Redesigning an antibody Fv against acylphosphatase

The target was acylphosphatase from Bacillota: MELVSAHVFISGVVQGVYYRGSLQKEALENQVYGWTRNLPDGRVEALLQGSKENVEAVIHWAESGPSRARVDKVEVEWEEPVETYDSFDIIG

The starting binder, with its heavy and light chains each numbered sequentially, was: VH: EVQLLESGPELVRLGASVKVSCKASGYTFTDHHMYWVKQSHGKSLEWIGYIYPLFGIASYNQKFKGKATLTVDKSSSTAFMHLNSLTSEDSAVYYCARDLNNGLYGGVLAYWGQGTSVTVSS VL: DIVMTQAAPSVPVTPGESVSISCRSSKSLVVKYDSDVLYWFLQRPGQSPQLLIYRVSNRASGVPDRFSGSGSGTAFTLRISKVEAEDVGVYYCMQNLFGRYTFGGGTKLDVK

Computed backbone of the complex, before any changes:
């Protein structure tokens, strides 16, 4: 019932390896909504919103990512939900 | 060389369904989102949704949830948009479009199909 | 939803003159660490839309340098210097903040 938001930054070899598409699939399967995009510095950025358990499950997956990715670091900033999301979209 | 070829004009009855196709060539179909856009006569453009062909994941403008269904056939590099329960408000030109996908600017509708005219008659 | 407003439905212009087309958004289009998510399209009579400008000021491939974009936040401008007859059509702005896409109502460039 309690809604949480996590602002996440993923470092490593995470662009050009289907990371954002795989994250979208994983998020939707866990009823986690928000968005993800590639950053110019090579990282992947995401906002993950849902139940704490579900958001933590997606973050745990994000530590490995898809098979072609090498994930060096996942930075998580927990935030108060300001906006409510009902989809998970790749925005950049 | 990127080409998006849409199916031909449709004249359909009120309450029926229609399926518009968009055949892609000149690129790897599963690497890019496919977008669908509606243009009613004398009106602006409306985004319907997109589909990511690799996983078959679609995302919709809330206005079109329940009206439009987006699918793909990877083997034929073809995207489809199905419209159900047609009304006169569904009469429009429907475009498919592909993003630019240079890694930094996804969601840039750079390549467009020629448009499919759908006319709903009573 | 983010509403995109093009206040002028039509702008008359004489070939060789310059024109500006305005677009406003109901919400700031600023994105952390990147350009604002504002785009411009041209739809010539009987044709599909054509991308002109992406991310405020970047010209798409094949777009002449007489087309330029500027602005930030909630206010954006497309400028066309030395308008040519082939520039006739309807110009649309679009935003895609958070993966939701909305277009302005369009501004017809009426080349006399």
């Amino acid at each position: 019932m309690e809604l949480v938001s996590a602002h996440v930054f993923i470092s490593g070899v995470v662009q050009g390896v289907y990371y954002r598409g795989s994250l979208q699939k994983e998020a939707l399967e866990n009823q986690v909504y928000g968005w993800t995009r590639n950053l110019p510095d090579g990282r992947v950025e995401a906002l993950l919103q849902g139940s704490k358990e579900n958001v933590e499950a997606v973050i745990h997956w994000a530590e490995s990512g898809p098979s072609r990715a090498r994930v060096d670091k996942v930075e998580v900033e927990w935030e108060e939900p300001v906006e409510t999301y009902d989809s998970f979209d790749i925005i950049g | 060389e990127v080409q998006l070829l849409e199916s031909g004009p449709e004249l359909v009855r009120l309450g029926a369904s229609v399926k518009v196709s968009c055949k892609a060539s000149g690129y790897t179909f599963t690497d890019h989102h496919m977008y669908w856009v509606k243009q009613s006569h004398g009106k602006s453009l409306e985004w319907i949704g997109y589909i990511y062909p690799l996983f078959g994941i679609a995302s919709y403008n809330q206005k079109f949830k329940g009206k439009a269904t987006l699918t793909v056939d990877k083997s034929s590099s073809t995207a489809f948009m199905h419209l159900n329960s047609l009304t006169s408000e569904d009469s429009a030109v429907y475009y498919c479009a592909r993003d630019l996908n240079n890694g930094l600017y996804g969601g840039v509708l750079a390549y467009w199909g020629q448009g499919t005219s759908v006319t709903v008659s009573s | 939803d983010i509403v995109m407003t093009q206040a002028a439905p039509s702008v008359p212009v004489t070939p060789g003159e310059s024109v500006s087309i305005s677009c406003r958004s109901s919400k700031s289009l600023v994105v952390k660490y990147d350009s604002d998510v504002l785009y411009w399209f041209l739809q010539r009579p009987g044709q599909s839309p054509q991308l002109l400008i992406y991310r405020v000021s970047n010209r798409a491939s094949g777009v002449p340098d007489r087309f330029s974009g500027s602005g930030s936040g909630t206010a954006f401008t497309l400028r066309i210097s030395k308008v040519e007859a082939e520039d006739v059509g309807v110009y649309y702005c679009m935003q895609n903040l958070f993966g939701r896409y909305t277009f302005g109502g369009g501004t017809k460039l009426d080349v006399k």

All structures and binding outcomes here were predicted by computation, not measured.

The first step put valine in place of heavy Asp31 and tryptophan in place of heavy Leu54. The aspartate had hydrogen-bonded to target Tyr18, and the leucine had rested against it. Together, the replacements severely compromised predicted affinity. No reliable pose emerged; the lost bond or the bulky indole could have been responsible. The starting design remained the running best.

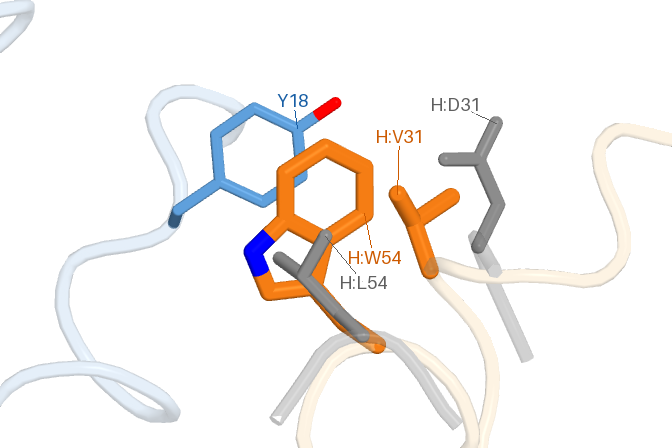
Valine at heavy 31 and tryptophan at heavy 54 with target Tyr18, showing old side chains in gray, new ones in orange and target residues in blue. The close-ups each come from a single predicted structure, whose polar contacts are dashed; a bond that most other predictions lack is treated as absent in the text.

Next came proline in place of light Asp34, which had only grazed target Arg37 and Pro40. This binder was predicted to be comparable to the running best and was not kept. Proline lay against target Trp35 and Ile91, while light Lys32 traded a backbone hydrogen bond to target Arg37 for a salt bridge with target Glu79. Gains and losses may have cancelled.

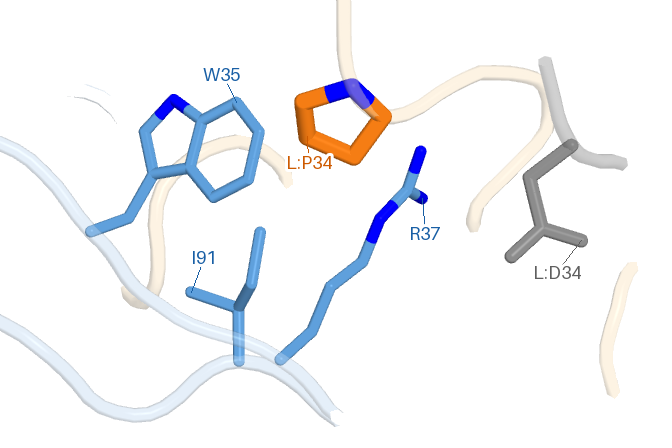
Proline in place of light Asp34, with target Trp35, Arg37 and Ile91.

Tyrosines were then tried in place of heavy Phe55, which touched target Gly21 and Lys25, and light Phe98, which touched target Trp35. Computed affinity stood below that of the running best. Heavy Tyr55 kept the same partners, whereas light Tyr98 met target Glu83 and Tyr85 instead. Leaving the tryptophan may have cost useful aromatic packing.

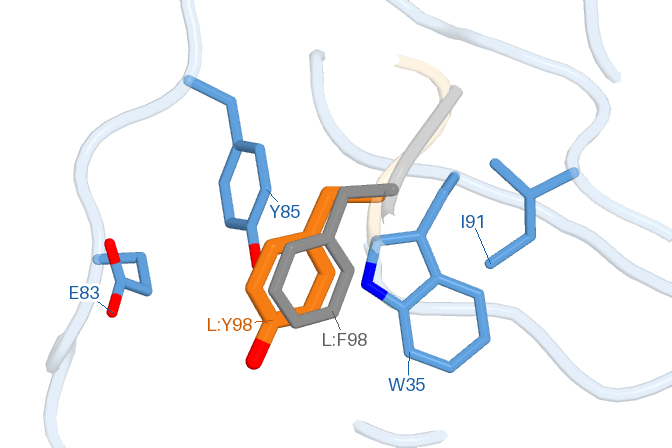
Tyrosine in place of light Phe98, with target Trp35, Glu83, Tyr85 and Ile91.

Another step paired tyrosine in place of heavy Phe55 with valine in place of heavy Ile57. The old residues had covered Gly21, Gln24 and Lys25 on a target helix. The modelled interface became far weaker. With no dependable pose, poorer nonpolar coverage of the helix was only a possible explanation.

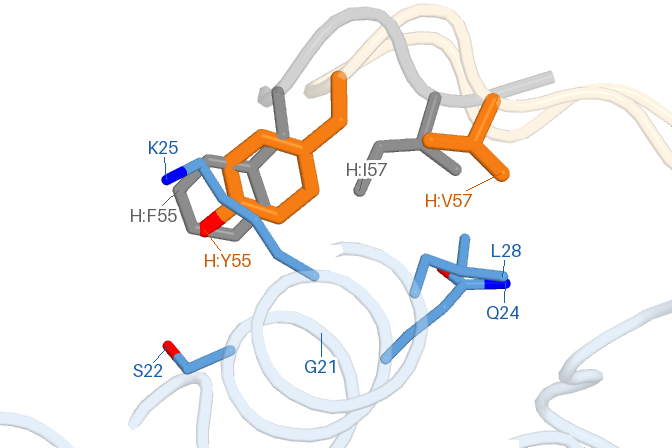
Tyrosine at heavy 55 and valine at heavy 57, with target Gly21, Gln24 and Lys25.

Leucine was tested in place of light Arg100, the salt-bridge partner of target Asp89. Predicted affinity fell steeply. The binder could not be placed with confidence, plausibly because leucine offered the carboxylate neither charge nor hydrogen bonds.

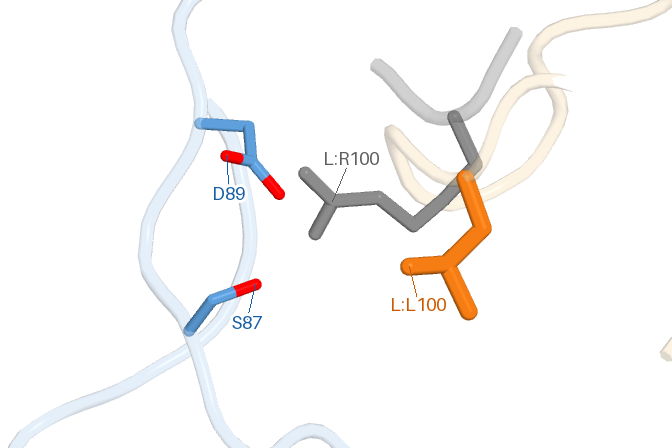
Leucine in place of light Arg100, with target Ser87 and Asp89.

Phenylalanine then went in place of heavy His33, which leaned on target Ile90. Binding was predicted to be weaker. The pose was uncertain, though the larger rigid ring may have fitted poorly.

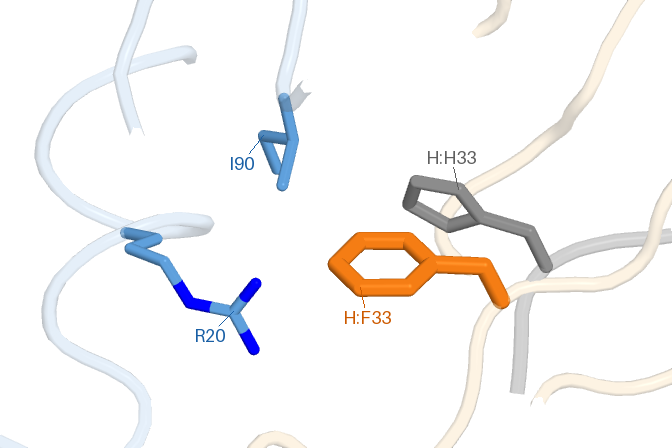
Phenylalanine in place of heavy His33, with target Arg20 and Ile90.

The next step put leucine in place of heavy Ile57, beside target Gln24 and Lys25, and glycine in place of light Phe98, beside target Trp35. The pair gave a greatly reduced predicted affinity. No trustworthy pose resulted. Removing an aromatic ring seemed costly, but neither replacement was tested alone.

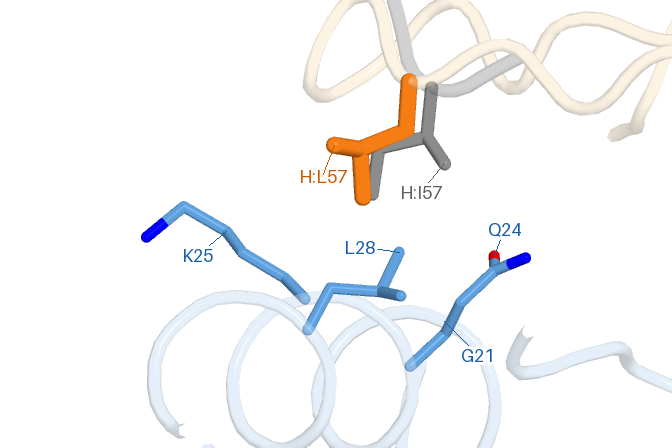
Leucine in place of heavy Ile57, with target Gly21, Gln24, Lys25 and Leu28.

Tyrosine was introduced in place of heavy Leu54, which contacted target Tyr18, along with proline in place of light Ser35, which had no lasting target contact. This binder was a stronger predicted hit and became the running best. Heavy Tyr54 stayed against target Tyr18, and light Pro35 found no steady partner. Light Lys32 switched from target Arg37 to Glu79, and light Tyr33 reached target His7. Aromatic packing, a stiffer light loop or both may have helped.

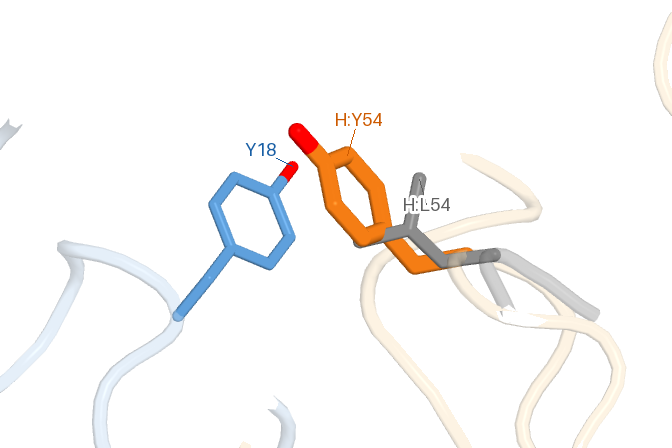
Tyrosine in place of heavy Leu54, with target Tyr18.

Proline in place of heavy Gly103, which skimmed target Arg20, Asn38 and Gly92, was combined with glycine in place of light Pro35, which lacked a steady contact. Computed affinity stood below that of the running best. Heavy Pro103 made only the same marginal contacts, while the light chain lost its bridge to target Glu79 and its Tyr33 packing against target His7 and Trp35. Glycine had perhaps loosened that light loop.

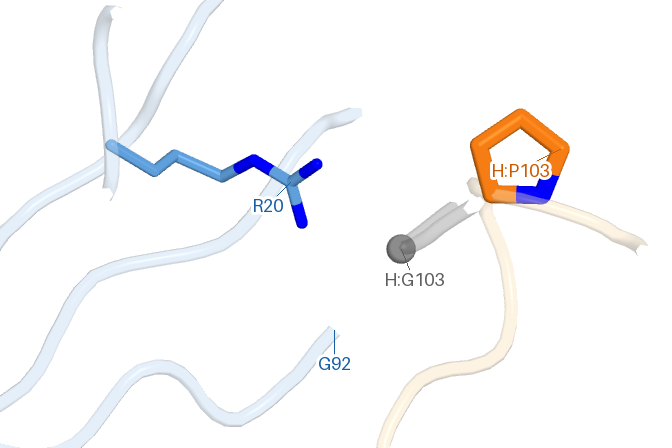
Proline in place of heavy Gly103, with target Arg20 and Gly92.

Next, leucine went in place of heavy His33, beside target Ile90, and proline in place of light Asp34, by now salt-bridged to target Arg37. The modelled interface became stronger, and both replacements were carried forward. Leucine kept the Ile90 contact, proline made a backbone hydrogen bond to Arg37, and heavy Thr30 and Tyr50 gained hydrogen bonds to target Tyr18 and the Ile90 backbone, respectively. Leucine may have fitted its aliphatic neighbour better than a ring did, or the previously neutral proline may have benefited from light Pro35.

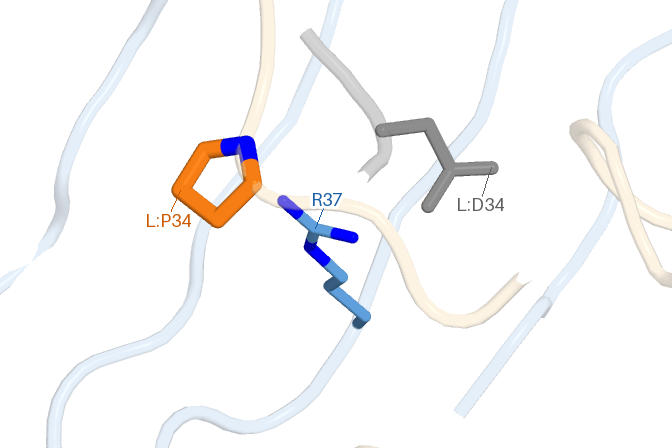
Proline in place of light Asp34, with target Arg37.

Proline was then tried alone in place of heavy Gly103, still at the fringe of target Arg20, Asn38 and Gly92. Predicted affinity climbed, giving a new running best. The ring settled against target Asn38, Leu39 and Pro40, and heavy Leu104 also gained contact with Pro40. Added surface and a restrained backbone probably helped. This suggested that light Gly35 had caused the earlier setback, although the surrounding sequence had since changed.

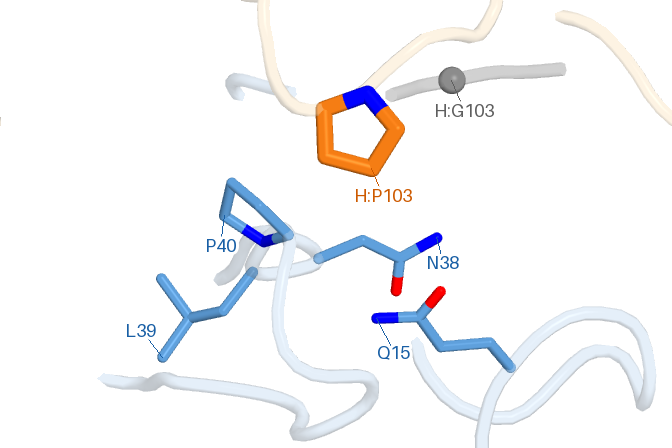
Proline in place of heavy Gly103, with target Gln15, Asn38, Leu39 and Pro40.

The following step put serine in place of heavy Asp31, hydrogen-bonded to target Tyr18, and valine in place of heavy Pro103, set against target Asn38 to Pro40. Binding was expected to be weaker. Serine scarcely reached Tyr18, and valine only brushed target Gln15 and Asn38. Either loosened contact could have accounted for the decline.

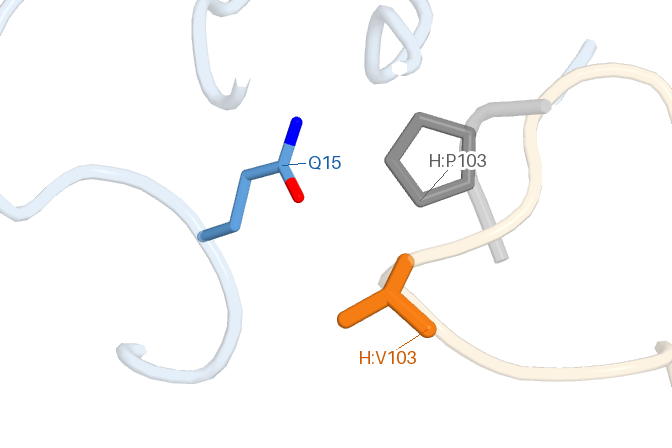
Valine in place of heavy Pro103, with target Gln15.

Aspartate was tested in place of heavy Tyr54, the packing partner of target Tyr18. The replacement left predicted affinity badly compromised. Aspartate still touched Tyr18, but heavy Asp31 lost its hydrogen bond to that residue. A small charged group probably covered the ring less well than tyrosine or leucine, and may have repelled Asp31.

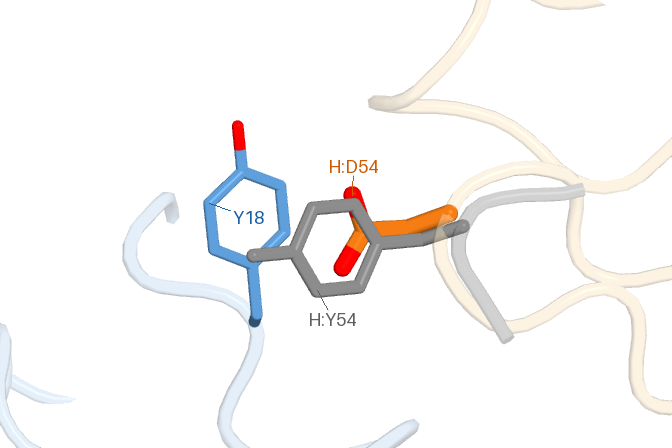
Aspartate in place of heavy Tyr54, with target Tyr18.

Proline in place of heavy Gly106, which lightly touched target Ile91 and Gly92, came with threonine in place of light Asp36, which had no stable target partner. The binder was a stronger predicted hit and took over as the running best. Proline nestled against target Ile90, Ile91 and Gly92, while threonine remained unengaged. Heavy Tyr52 and Phe55 reached target Tyr18, and heavy Pro103 made a backbone hydrogen bond to target Arg20, though heavy Leu33 left Ile90. The contacts pointed to the proline, but removing the charge could also have contributed.

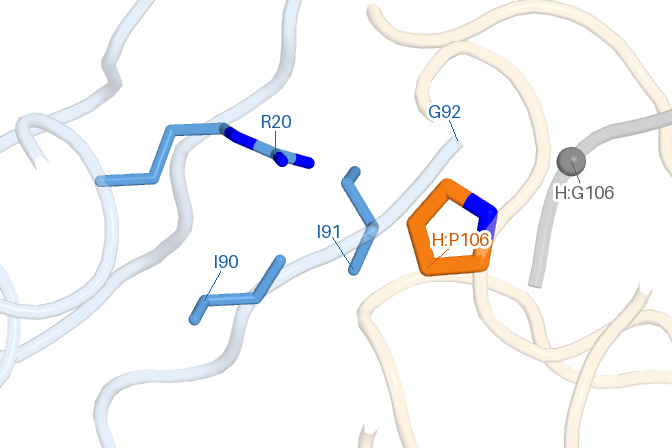
Proline in place of heavy Gly106, with target Arg20, Ile90, Ile91 and Gly92.

Proline then went in place of light Gly99, which grazed target Asp89 and Ile91, and leucine in place of light Arg100, bridged to Asp89. Computed affinity stood far below that of the running best. Neither new residue held a target contact. The lost salt bridge was the likely cause, since this leucine had already been damaging alone.

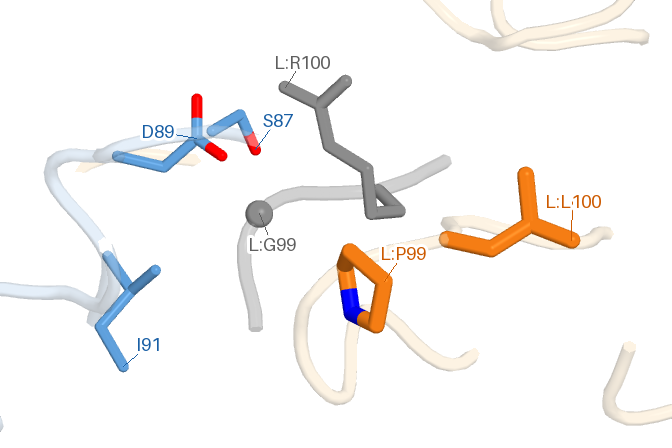
Proline at light 99 and leucine at light 100, with target Ser87, Asp89 and Ile91.

Glutamine was tried in place of heavy Tyr52, which touched target Tyr18, Gly21 and Ile90, with methionine in place of light Pro34, which touched target Trp35, Arg37 and Ile91. The modelled interface became neither clearly stronger nor weaker, and the running best stayed. Glutamine hydrogen-bonded to target Gln24 and the Gly21 backbone, while methionine retained only Arg37. The new bonds may have offset lost packing and a broken bridge to target Glu79.

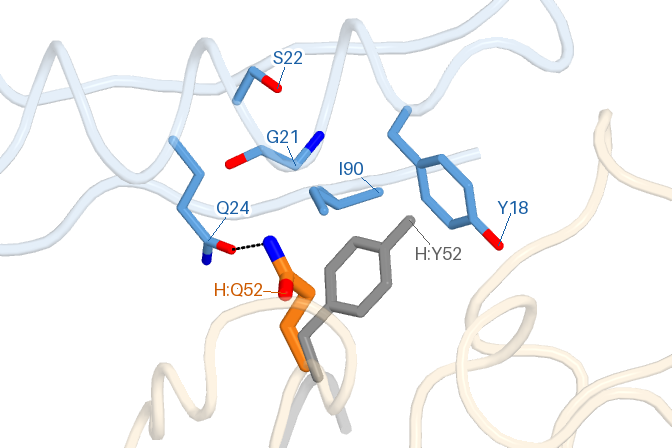
Glutamine in place of heavy Tyr52, with target Tyr18, Gly21, Gln24 and Ile90.

Histidines were put in place of light Lys32, bridged to target Glu79, and light Gly99, at the edge of target Asp89 and Ile91. Predicted affinity dropped sharply. Light His32 had no steady partner, and light His99 pressed against Asp89 and Ile91. Crowding there may have mattered, since the preceding step had lost the same bridge without a clear net penalty.

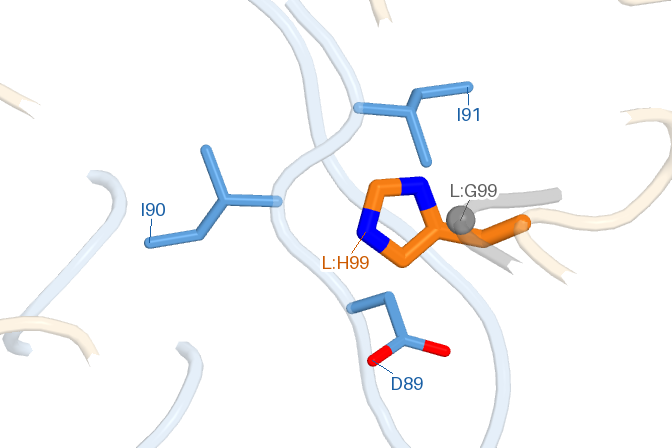
Histidine in place of light Gly99, with target Asp89, Ile90 and Ile91.

The overall best design carried heavy Leu33, Tyr54, Pro103 and Pro106 with light Pro34, Pro35 and Thr36. It had a confidently modelled interface and was predicted to bind far better than the start: VH: EVQLLESGPELVRLGASVKVSCKASGYTFTDHLMYWVKQSHGKSLEWIGYIYPYFGIASYNQKFKGKATLTVDKSSSTAFMHLNSLTSEDSAVYYCARDLNNPLYPGVLAYWGQGTSVTVSS VL: DIVMTQAAPSVPVTPGESVSISCRSSKSLVVKYPPTVLYWFLQRPGQSPQLLIYRVSNRASGVPDRFSGSGSGTAFTLRISKVEAEDVGVYYCMQNLFGRYTFGGGTKLDVK

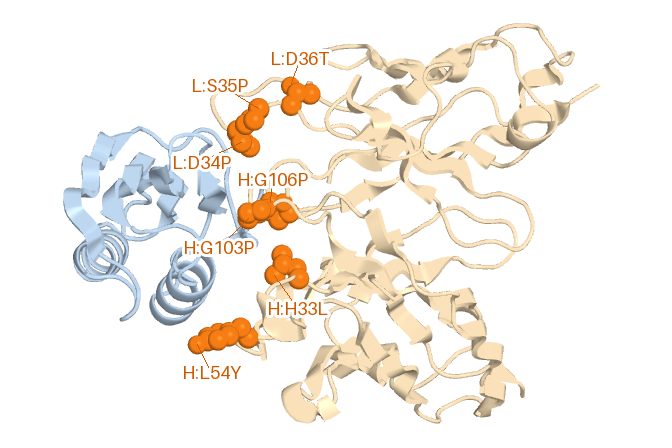
The final complex, with the target pale blue, the binder pale orange and the changed side chains as orange spheres.

The predictions favored aromatic cover for target Tyr18 and the adjoining helix, supplied by heavy Tyr52, Tyr54 and Phe55 and supported by a hydrogen bond from heavy Asp31 and packing from heavy Ile57. Heavy 52 also tolerated glutamine in a paired replacement. Target Asp89 was best served by positively charged light Arg100, with hydrogen bonds from heavy Tyr50 and Ser59, while light Phe98 covered target Trp35 and light Lys32 paired with target Glu79.

Prolines were favored at heavy 103 and 106, near target Asn38 and Ile91, and at light 34 and 35, beside target Arg37, though only heavy Pro103 showed a benefit alone. The predictions argued most directly against aspartate at heavy 54, phenylalanine at heavy 33 and leucine at light 100. Less certainly, they disfavored giving up light Phe98 or enlarging light Gly99.